Client: How does a small protein grip a surface that mixes greasy and charged side chains, when burying the first pays but stripping water from the second costs? My target is an Aspergillus mitochondrial sorting protein.

Target sequence: MKVFSSACTFNYSWEEVSTANWRKYCPWNDKSTHVVGVDTLSRTVDSQTGILRTERLITCSQSAPQWISSLFGGDATSHVYEVSYVDPVSKKVTMSSSNLTWSNLLNVRETVIYKPSIHNPSSITDFSQEAKITALCGGWQKIKNKVEEASVERFSQNAIRGREGFEAVLEMSRRVFSEQRELNKEKLQI

Starting minibinder, 63 residues: EDDLEDFIEFFEEILELILNSNGDYDEDDGDIIFTDDDGDTMTTKQLRKTFRVLFFIFFVLPR

A model of the two together, with the target as the first chain:
């Protein structure tokens, strides 16, 4: 098993981030074009805590060079199971995901946390990400280690792209909200 | 994109490890068994699965 960890900040409030998170796979995000389906399986609110629990099935389809697809994989469709918790009291979003596709050969479990910055909680949100990767494909331990290393390197590269894509969603979300507020002010002045 | 270059890099590294090992035919399974310095074994079937997992990492697994 290998662990990838990453952290950054967004110059947006937790409320902006928690809201925009539901739109991260929308067309505004040109870094998520491989996501071809997002299905909400359940959504419940705990009556005692107010915590929103959401289950989603995420379907991805990516292209690969034809000769590689023919040799190794064929179908480049995958499914990811995601559970998220939005805690409005502590202002914490926790998202846990795991691959369903090929989970008997490679297990990838990811946890993402969004919470307000301790220094500027009204304007800045802290992001943390951890992925635990276990190769289950058999064979030599040193080769399983190399497979896990490849997966960690892939997550490292994708972490940058993912933050850029989500930043674009945050920027667009803020602009649309600002435009709607200006339109509402104009209506109220009548 | 860089995904193909990264895949090839890891593919070649794994292949080099296998090529520097001993391959023995296993009559019971009809497969070649590669043994490393630590006594770990790998069949060609397992190697094929390994490369399929590597393909999955770079071309199928979402970020």
């Amino acid at each position: 098993m290998k662990v990838f960890s990453s952290a950054c900040t967004f110059n947006y409030s937790w409320e902006e981030v928690s809201t925009a998170n539901w739109r991260k796979y929308c067309p505004w995000n040109d870094k998520s074009t491989h996501v071809v389906g997002v299905d909400t399986l359940s959504r419940t609110v705990d009556s005692q805590t107010g915590i929103l629990r959401t289950e989603r099935l995420i379907t991805c389809s990516q292209s690969a060079p034809q000769w590689i697809s023919s040799l190794f994989g064929g179908d480049a469709t995958s499914h990811v199971y995601e559970v998220s918790y939005v805690d409005p009291v502590s202002k914490k979003v926790t998202m846990s995901s795991s691959n369903l596709t090929w989970s008997n050969l490679l297990n990838v479990r990811e946890t993402v946390i969004y919470k307000p910055s301790i220094h500027n909680p009204s304007s800045i949100t802290d992001f943390s990400q951890e992925a635990k990767i276990t190769a289950l494909c058999g064979g030599w331990q040193k080769i399983k280690n190399k497979v896990e290393e490849a997966s960690v390197e892939r997550f490292s590269q994708n972490a940058i792209r993912g933050r850029e894509g989500f930043e674009a969603v945050l920027e667009m979300s803020r602009r649309v909200f600002s435009e709607q507020r200006e339109l509402n002010k104009e209506k109220l002045q009548i | 994109e860089d995904d193909l270059e990264d895949f090839i890099e890891f593919f070649e590294e794994i292949l080099e490890l296998i090529l520097n090992s001993n391959g023995d035919y296993d009559e019971d399974d009809g497969d070649i068994i590669f043994t490393d310095d630590d006594g770990d074994t790998m069949t060609t079937k397992q190697l094929r699965k390994t490369f399929r997992v590597l393909f999955f990492i770079f071309f199928v697994l979402p970020r």

Consultant: Every structure and outcome here comes from a computer prediction, with nothing measured at the bench. All edits are to the binder, and each variant is built on and compared with the incumbent, the best design so far.

Client: Do F56Y, V60N and L61M together favour or disfavour binding?

Consultant: They favour it, the prediction says, and this variant becomes the incumbent. On helix 2, Y56 keeps phenylalanine's contacts with target T101, W102 and L106, while N60 adds a hydrogen bond to the backbone of target D75. In the following loop, M61 settles against target R154, which leucine only grazed. Asparagine plausibly suits that polar spot, but the edits share the credit.

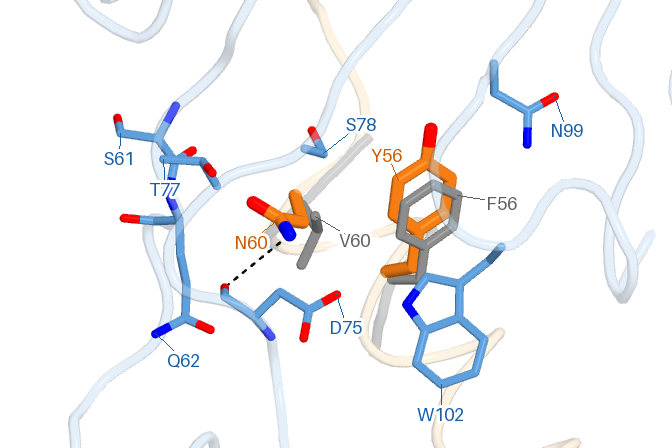
V60N and F56Y near target Q62, D75 and W102, with old side chains gray, new ones orange and target residues blue. Each close-up shows one of several predicted models, with close polar atoms joined by dashes; only those that persist from model to model count as bonds in the text.

Client: Is the D36M, R63T variant a stronger binder or a weaker one?

Consultant: A far weaker one, as modelled. On strand 2, M36 still touches target W140 but has no charge to offer nearby K142. T63 keeps the loop against target H34 and N158 and removes a positive charge near R154 and R161. That looks helpful, so losing the aspartate may be the cost.

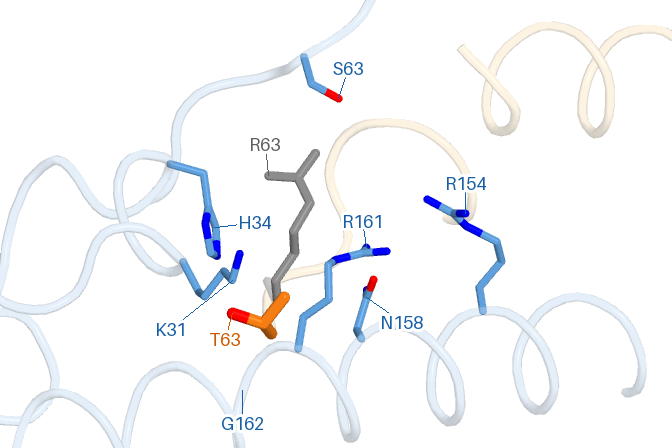
R63T beside target H34, R154, N158 and R161.

Client: I need at least the incumbent's binding. Does E1A, F11M, F51M clear that bar?

Consultant: No, it is predicted to fall short. Position 1 makes no steady contact either way. Both phenylalanines, one on each helix, lean on target F72; M51 keeps that contact, but M11 loses it. Aromatic rings may cover this patch better than flexible chains.

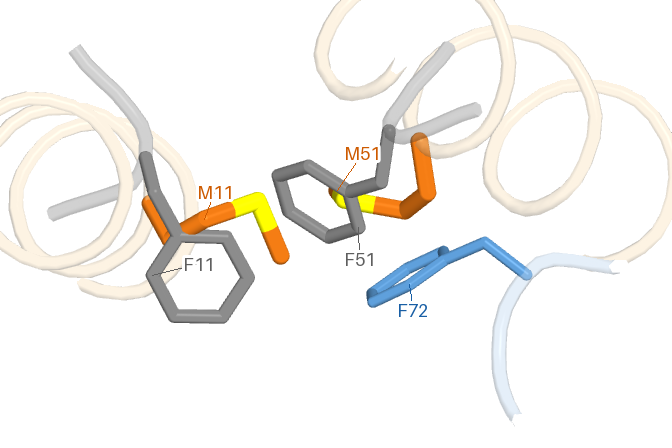
F51M and F11M around target F72.

Client: What do F7M and F59L do for binding?

Consultant: They disfavour it in the model. On helix 1, position 7 trades target F72 for I68. On helix 2, F59 rests on target A64 and I68 and hydrogen-bonds through its backbone to S63; L59 loses all that and only brushes Q62. The ring may help seat the backbone.

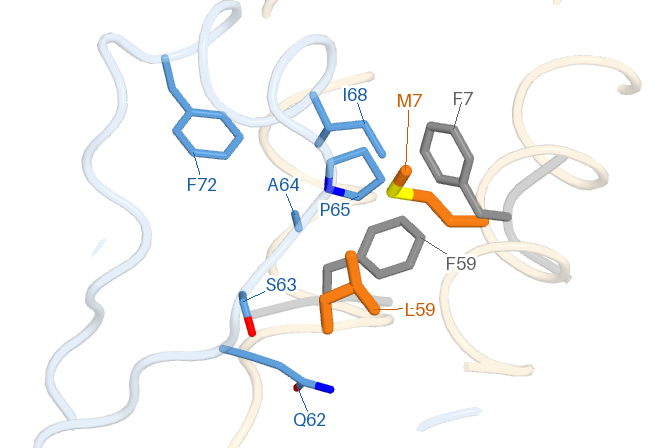
F59L and F7M near target S63, A64, I68 and F72.

Client: Stronger or weaker with K49M and F55Y?

Consultant: Neither; predicted binding is about equal, so the incumbent stays. Y55 keeps the ring against target A64, I68, S69 and F72 and adds a hydrogen bond to Q62. M49 loosens lysine's contact with target L105. These helix 2 changes may cancel, or both may matter little.

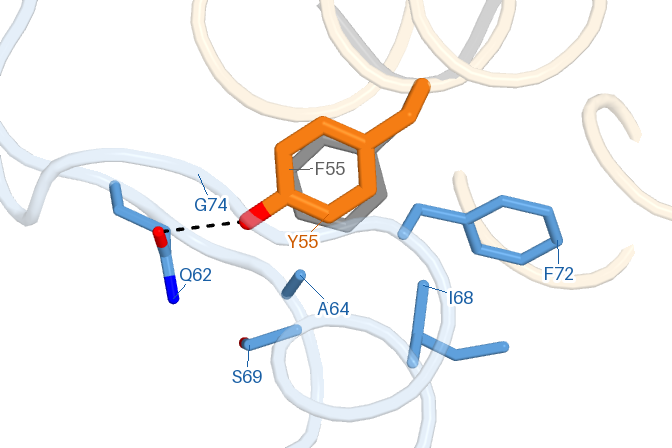
F55Y among target Q62, A64, I68 and F72.

Client: Does L4M, D38V, R52M meet the bar?

Consultant: Yes, it roughly matches the incumbent's computed binding, without replacing it. On helix 1, M4 keeps target I68 and exchanges W67 for P65. Loop position 38 loses only a glancing touch on target K142, and M52 rests on target W102 as arginine did. These positions seem tolerant.

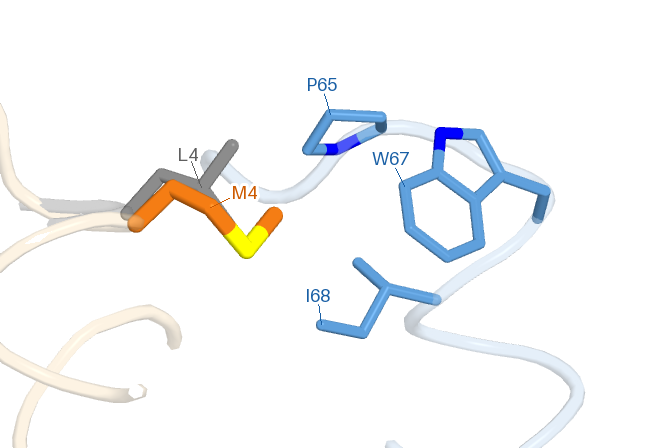
L4M beside target P65, W67 and I68.

Client: Do E1W, D36L and M61W help or hinder?

Consultant: They greatly hinder predicted binding. W1 reaches target P65, and W61 leaves target R154 for V80, N99, V108 and F155. L36 stays on target W140 but lacks aspartate's charge. The added contacts don't explain the drop, though this is another poor result with D36 replaced.

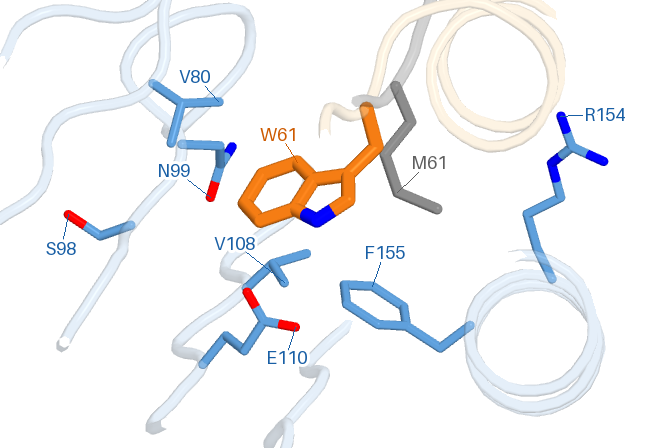
M61W among target V80, V108, R154 and F155.

Client: Which describes I14M with F59Y, stronger or weaker?

Consultant: Much weaker, by prediction. On helix 1, M14 keeps target I143 but loses K146. Y59 still covers target A64 and I68, yet its backbone bonds to S63 vanish, as with leucine. A ring alone apparently isn't enough there, although I14M may share the blame.

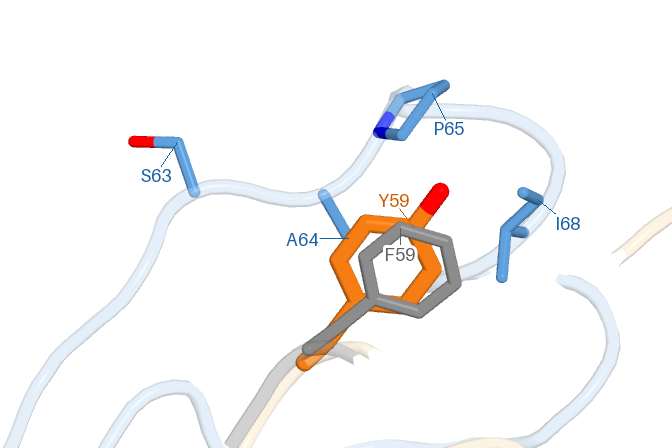
F59Y near target S63, A64, P65 and I68.

Client: Is D6Q, M42L, R52E at least as good?

Consultant: Yes, it is modelled as about level, and the incumbent stays. Q6 removes a negative charge near target E153 and hydrogen-bonds to Q157. On strand 3, L42 keeps target W140 and I143 but loses G139. E52 still lies on target W102, suggesting that this contact depends little on charge.

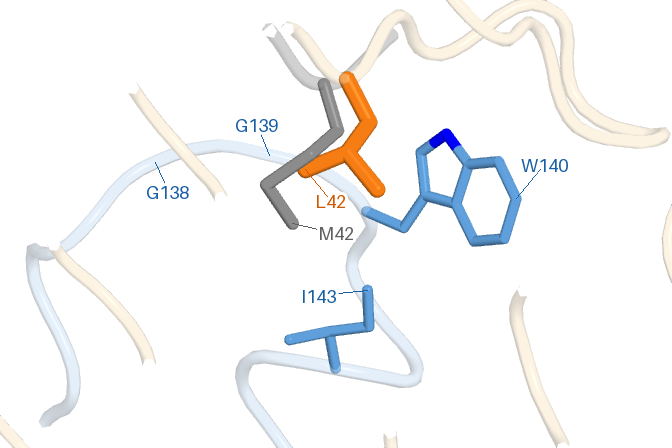
M42L beside target G139, W140 and I143.

Client: How do F10Y, F34N and F58Y affect binding?

Consultant: The prediction is unfavourable. On helix 1, Y10 gains a hydrogen bond to target E153. However, N34 on strand 2 loses the backbone bond to target W140, and Y58 on helix 2 keeps target R154 but leaves A150. Binder D40 also loosens its hold on target W140 and Q141, so a disturbed strand region may contribute.

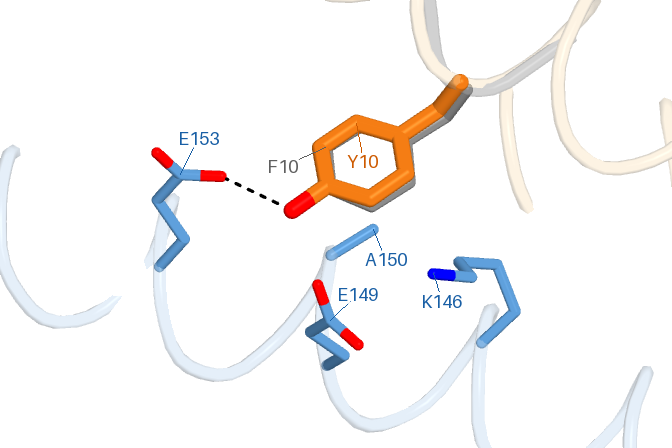
F10Y near target K146, E149, A150 and E153.

Client: Does D3S with S21P bind more strongly or more weakly?

Consultant: It is predicted to be far weaker, with no reliable placement on the target, so its contacts are unknown. In the incumbent, D3 forms a salt bridge with target R154 and loop residue S21 touches target W140. Serine removes that charge and proline constrains the backbone; either could be responsible.

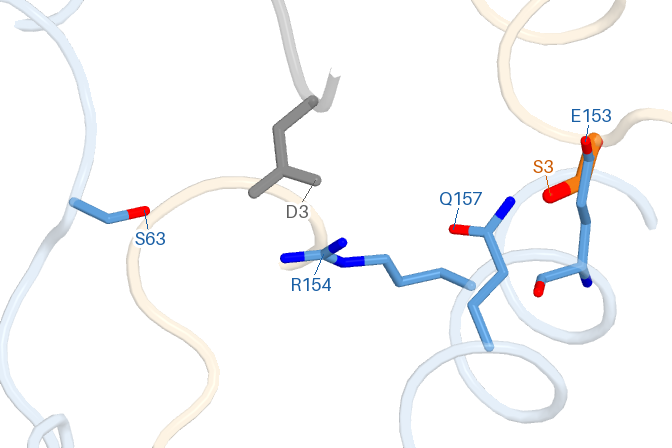
D3S laid onto the incumbent's pose, near target E153, R154 and Q157.

Client: Does R52I with R63F clear the bar?

Consultant: Yes, it surpasses it in the prediction and becomes the incumbent. I52 keeps the contact with target W102. R63 sat close to the like charges of target R154 and R161, whereas F63 nestles among V80, S97, S98, N99, V108, E110 and F155. Filling that partly greasy pocket is the likelier cause, though neither edit appears alone.

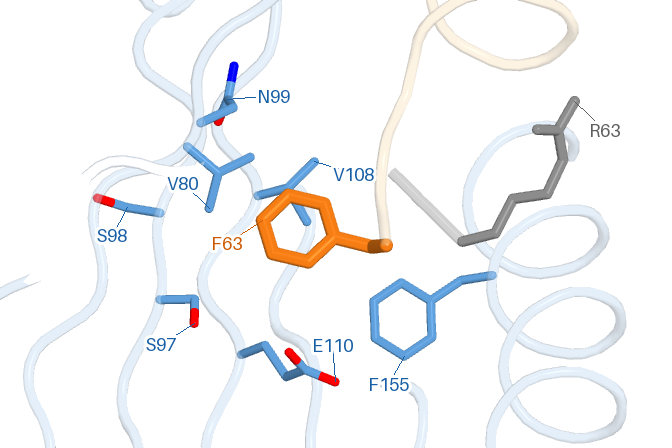
R63F among target V80, N99, V108 and F155.

Client: Are I14V, L17E and I52K favourable or unfavourable?

Consultant: Strongly unfavourable, as computed. On helix 1, E17 replaces leucine's light touch on target W140 and I143 with a salt bridge to K146. The shorter V14 scarcely reaches target I143, and binder I18 loses it too, while K52 stays on target W102. The ion pair probably cannot repay the thinner hydrophobic cover.

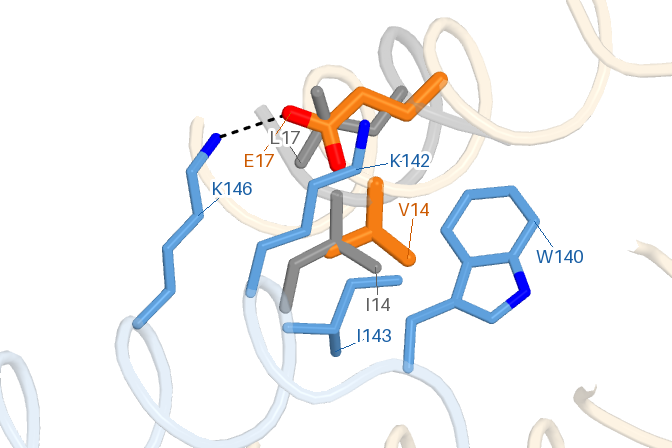
L17E and I14V near target W140, I143 and K146.

Client: Stronger or weaker with D6E and K49D?

Consultant: Far weaker in the model, although E6 gains a salt bridge with target R154. D49 still touches target L105, but a short carboxylate likely suits leucine less than lysine's long carbon chain does. Binder F7 and F59 also lose target I68. The contacts only partly explain so large a drop.

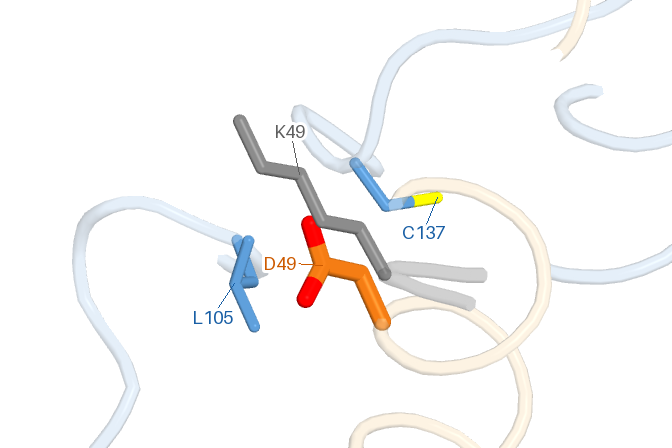
K49D beside target L105 and C137.

Client: Does F10L, L17E, K49D hold the incumbent's level?

Consultant: No, its predicted binding falls short. L10 keeps target A150, D49 keeps target L105, and E17 merely skims target K142 and K146. Binder D40 loses some of its hold on target W140 and Q141. The new acids are suspects, but the loss is smaller than in the previous variants carrying either, so the effects don't simply add.

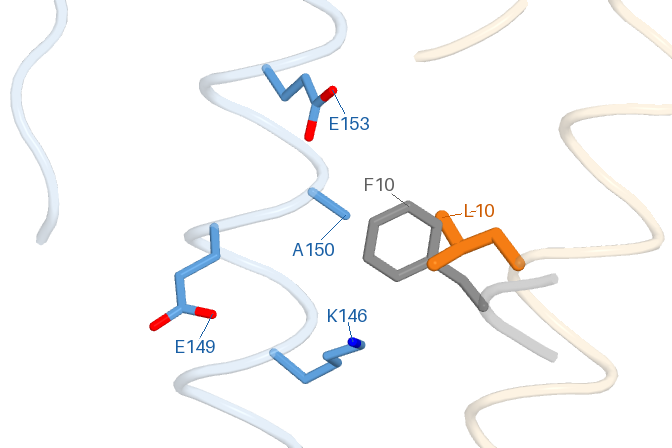
F10L near target K146, A150 and E153.

Client: Do L17E and D36Y favour binding?

Consultant: They are predicted to disfavour it heavily. Y36 keeps target W140 but loses aspartate's salt bridge with K142, which pairs with E17 instead. Binder F34 and D40 both lose their backbone bonds to target W140. Moving the acid seems to unseat the strands from that loop.

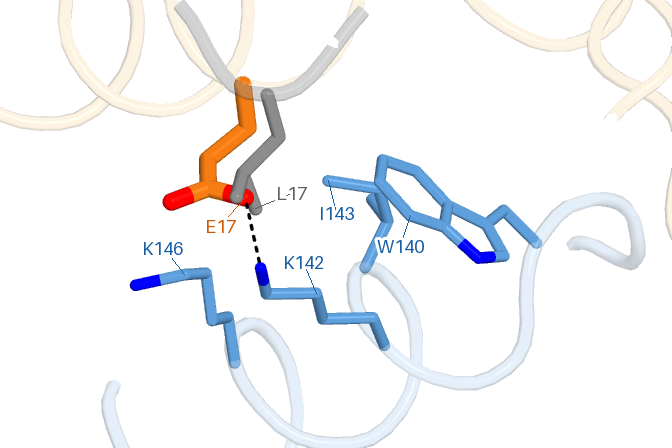
L17E near target W140, K142 and K146.

Client: Which design comes out best overall?

Consultant: The one carrying R52I, F56Y, V60N, L61M and R63F. It has a confidently modelled interface and is predicted to bind better than the start.

Final sequence: EDDLEDFIEFFEEILELILNSNGDYDEDDGDIIFTDDDGDTMTTKQLRKTFIVLFYIFFNMPF

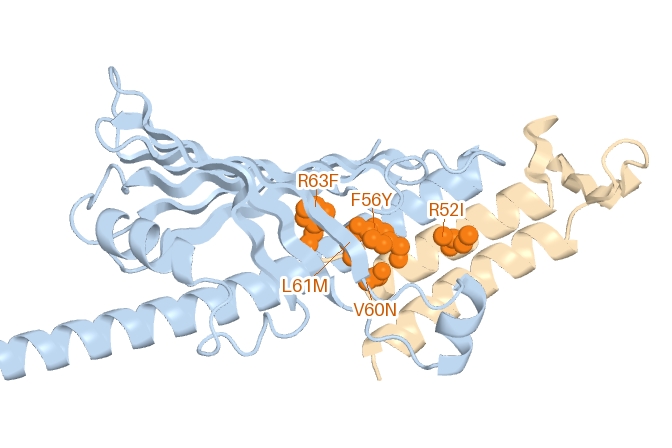
The whole final complex, with the target pale blue, the binder pale orange and side chains that differ from the start as orange spheres.

Client: So what does this target want from a binder?

Consultant: The predictions favor broad hydrophobic cover with a few well-placed polar contacts, though grouped edits leave each position's share uncertain. Helix 2 supplies much of it: aromatic rings at 55 and 56 against target F72 and W102, I57 and F58 by target A150 and R154, and phenylalanine at 59, with its backbone bonded to target S63. After that, the favored combination has asparagine at 60, methionine at 61 and phenylalanine at 63, beside target V80, V108 and F155.

Helix 1 does best keeping its phenylalanines, with I14 and I18 covering target I143. Keep the backbone bonds from binder F34 and D40 to target W140, and keep aspartates at 3 and 36, facing target R154 and K142. Binder positions 4, 38, 42 and 52 appear more forgiving.

Avoid acids at 17 and 49, replacing D36 or F59, and pairing D3S with S21P: every such variant is predicted to bind less well. A new salt bridge is a poor reason to give up existing packing or backbone hydrogen bonds.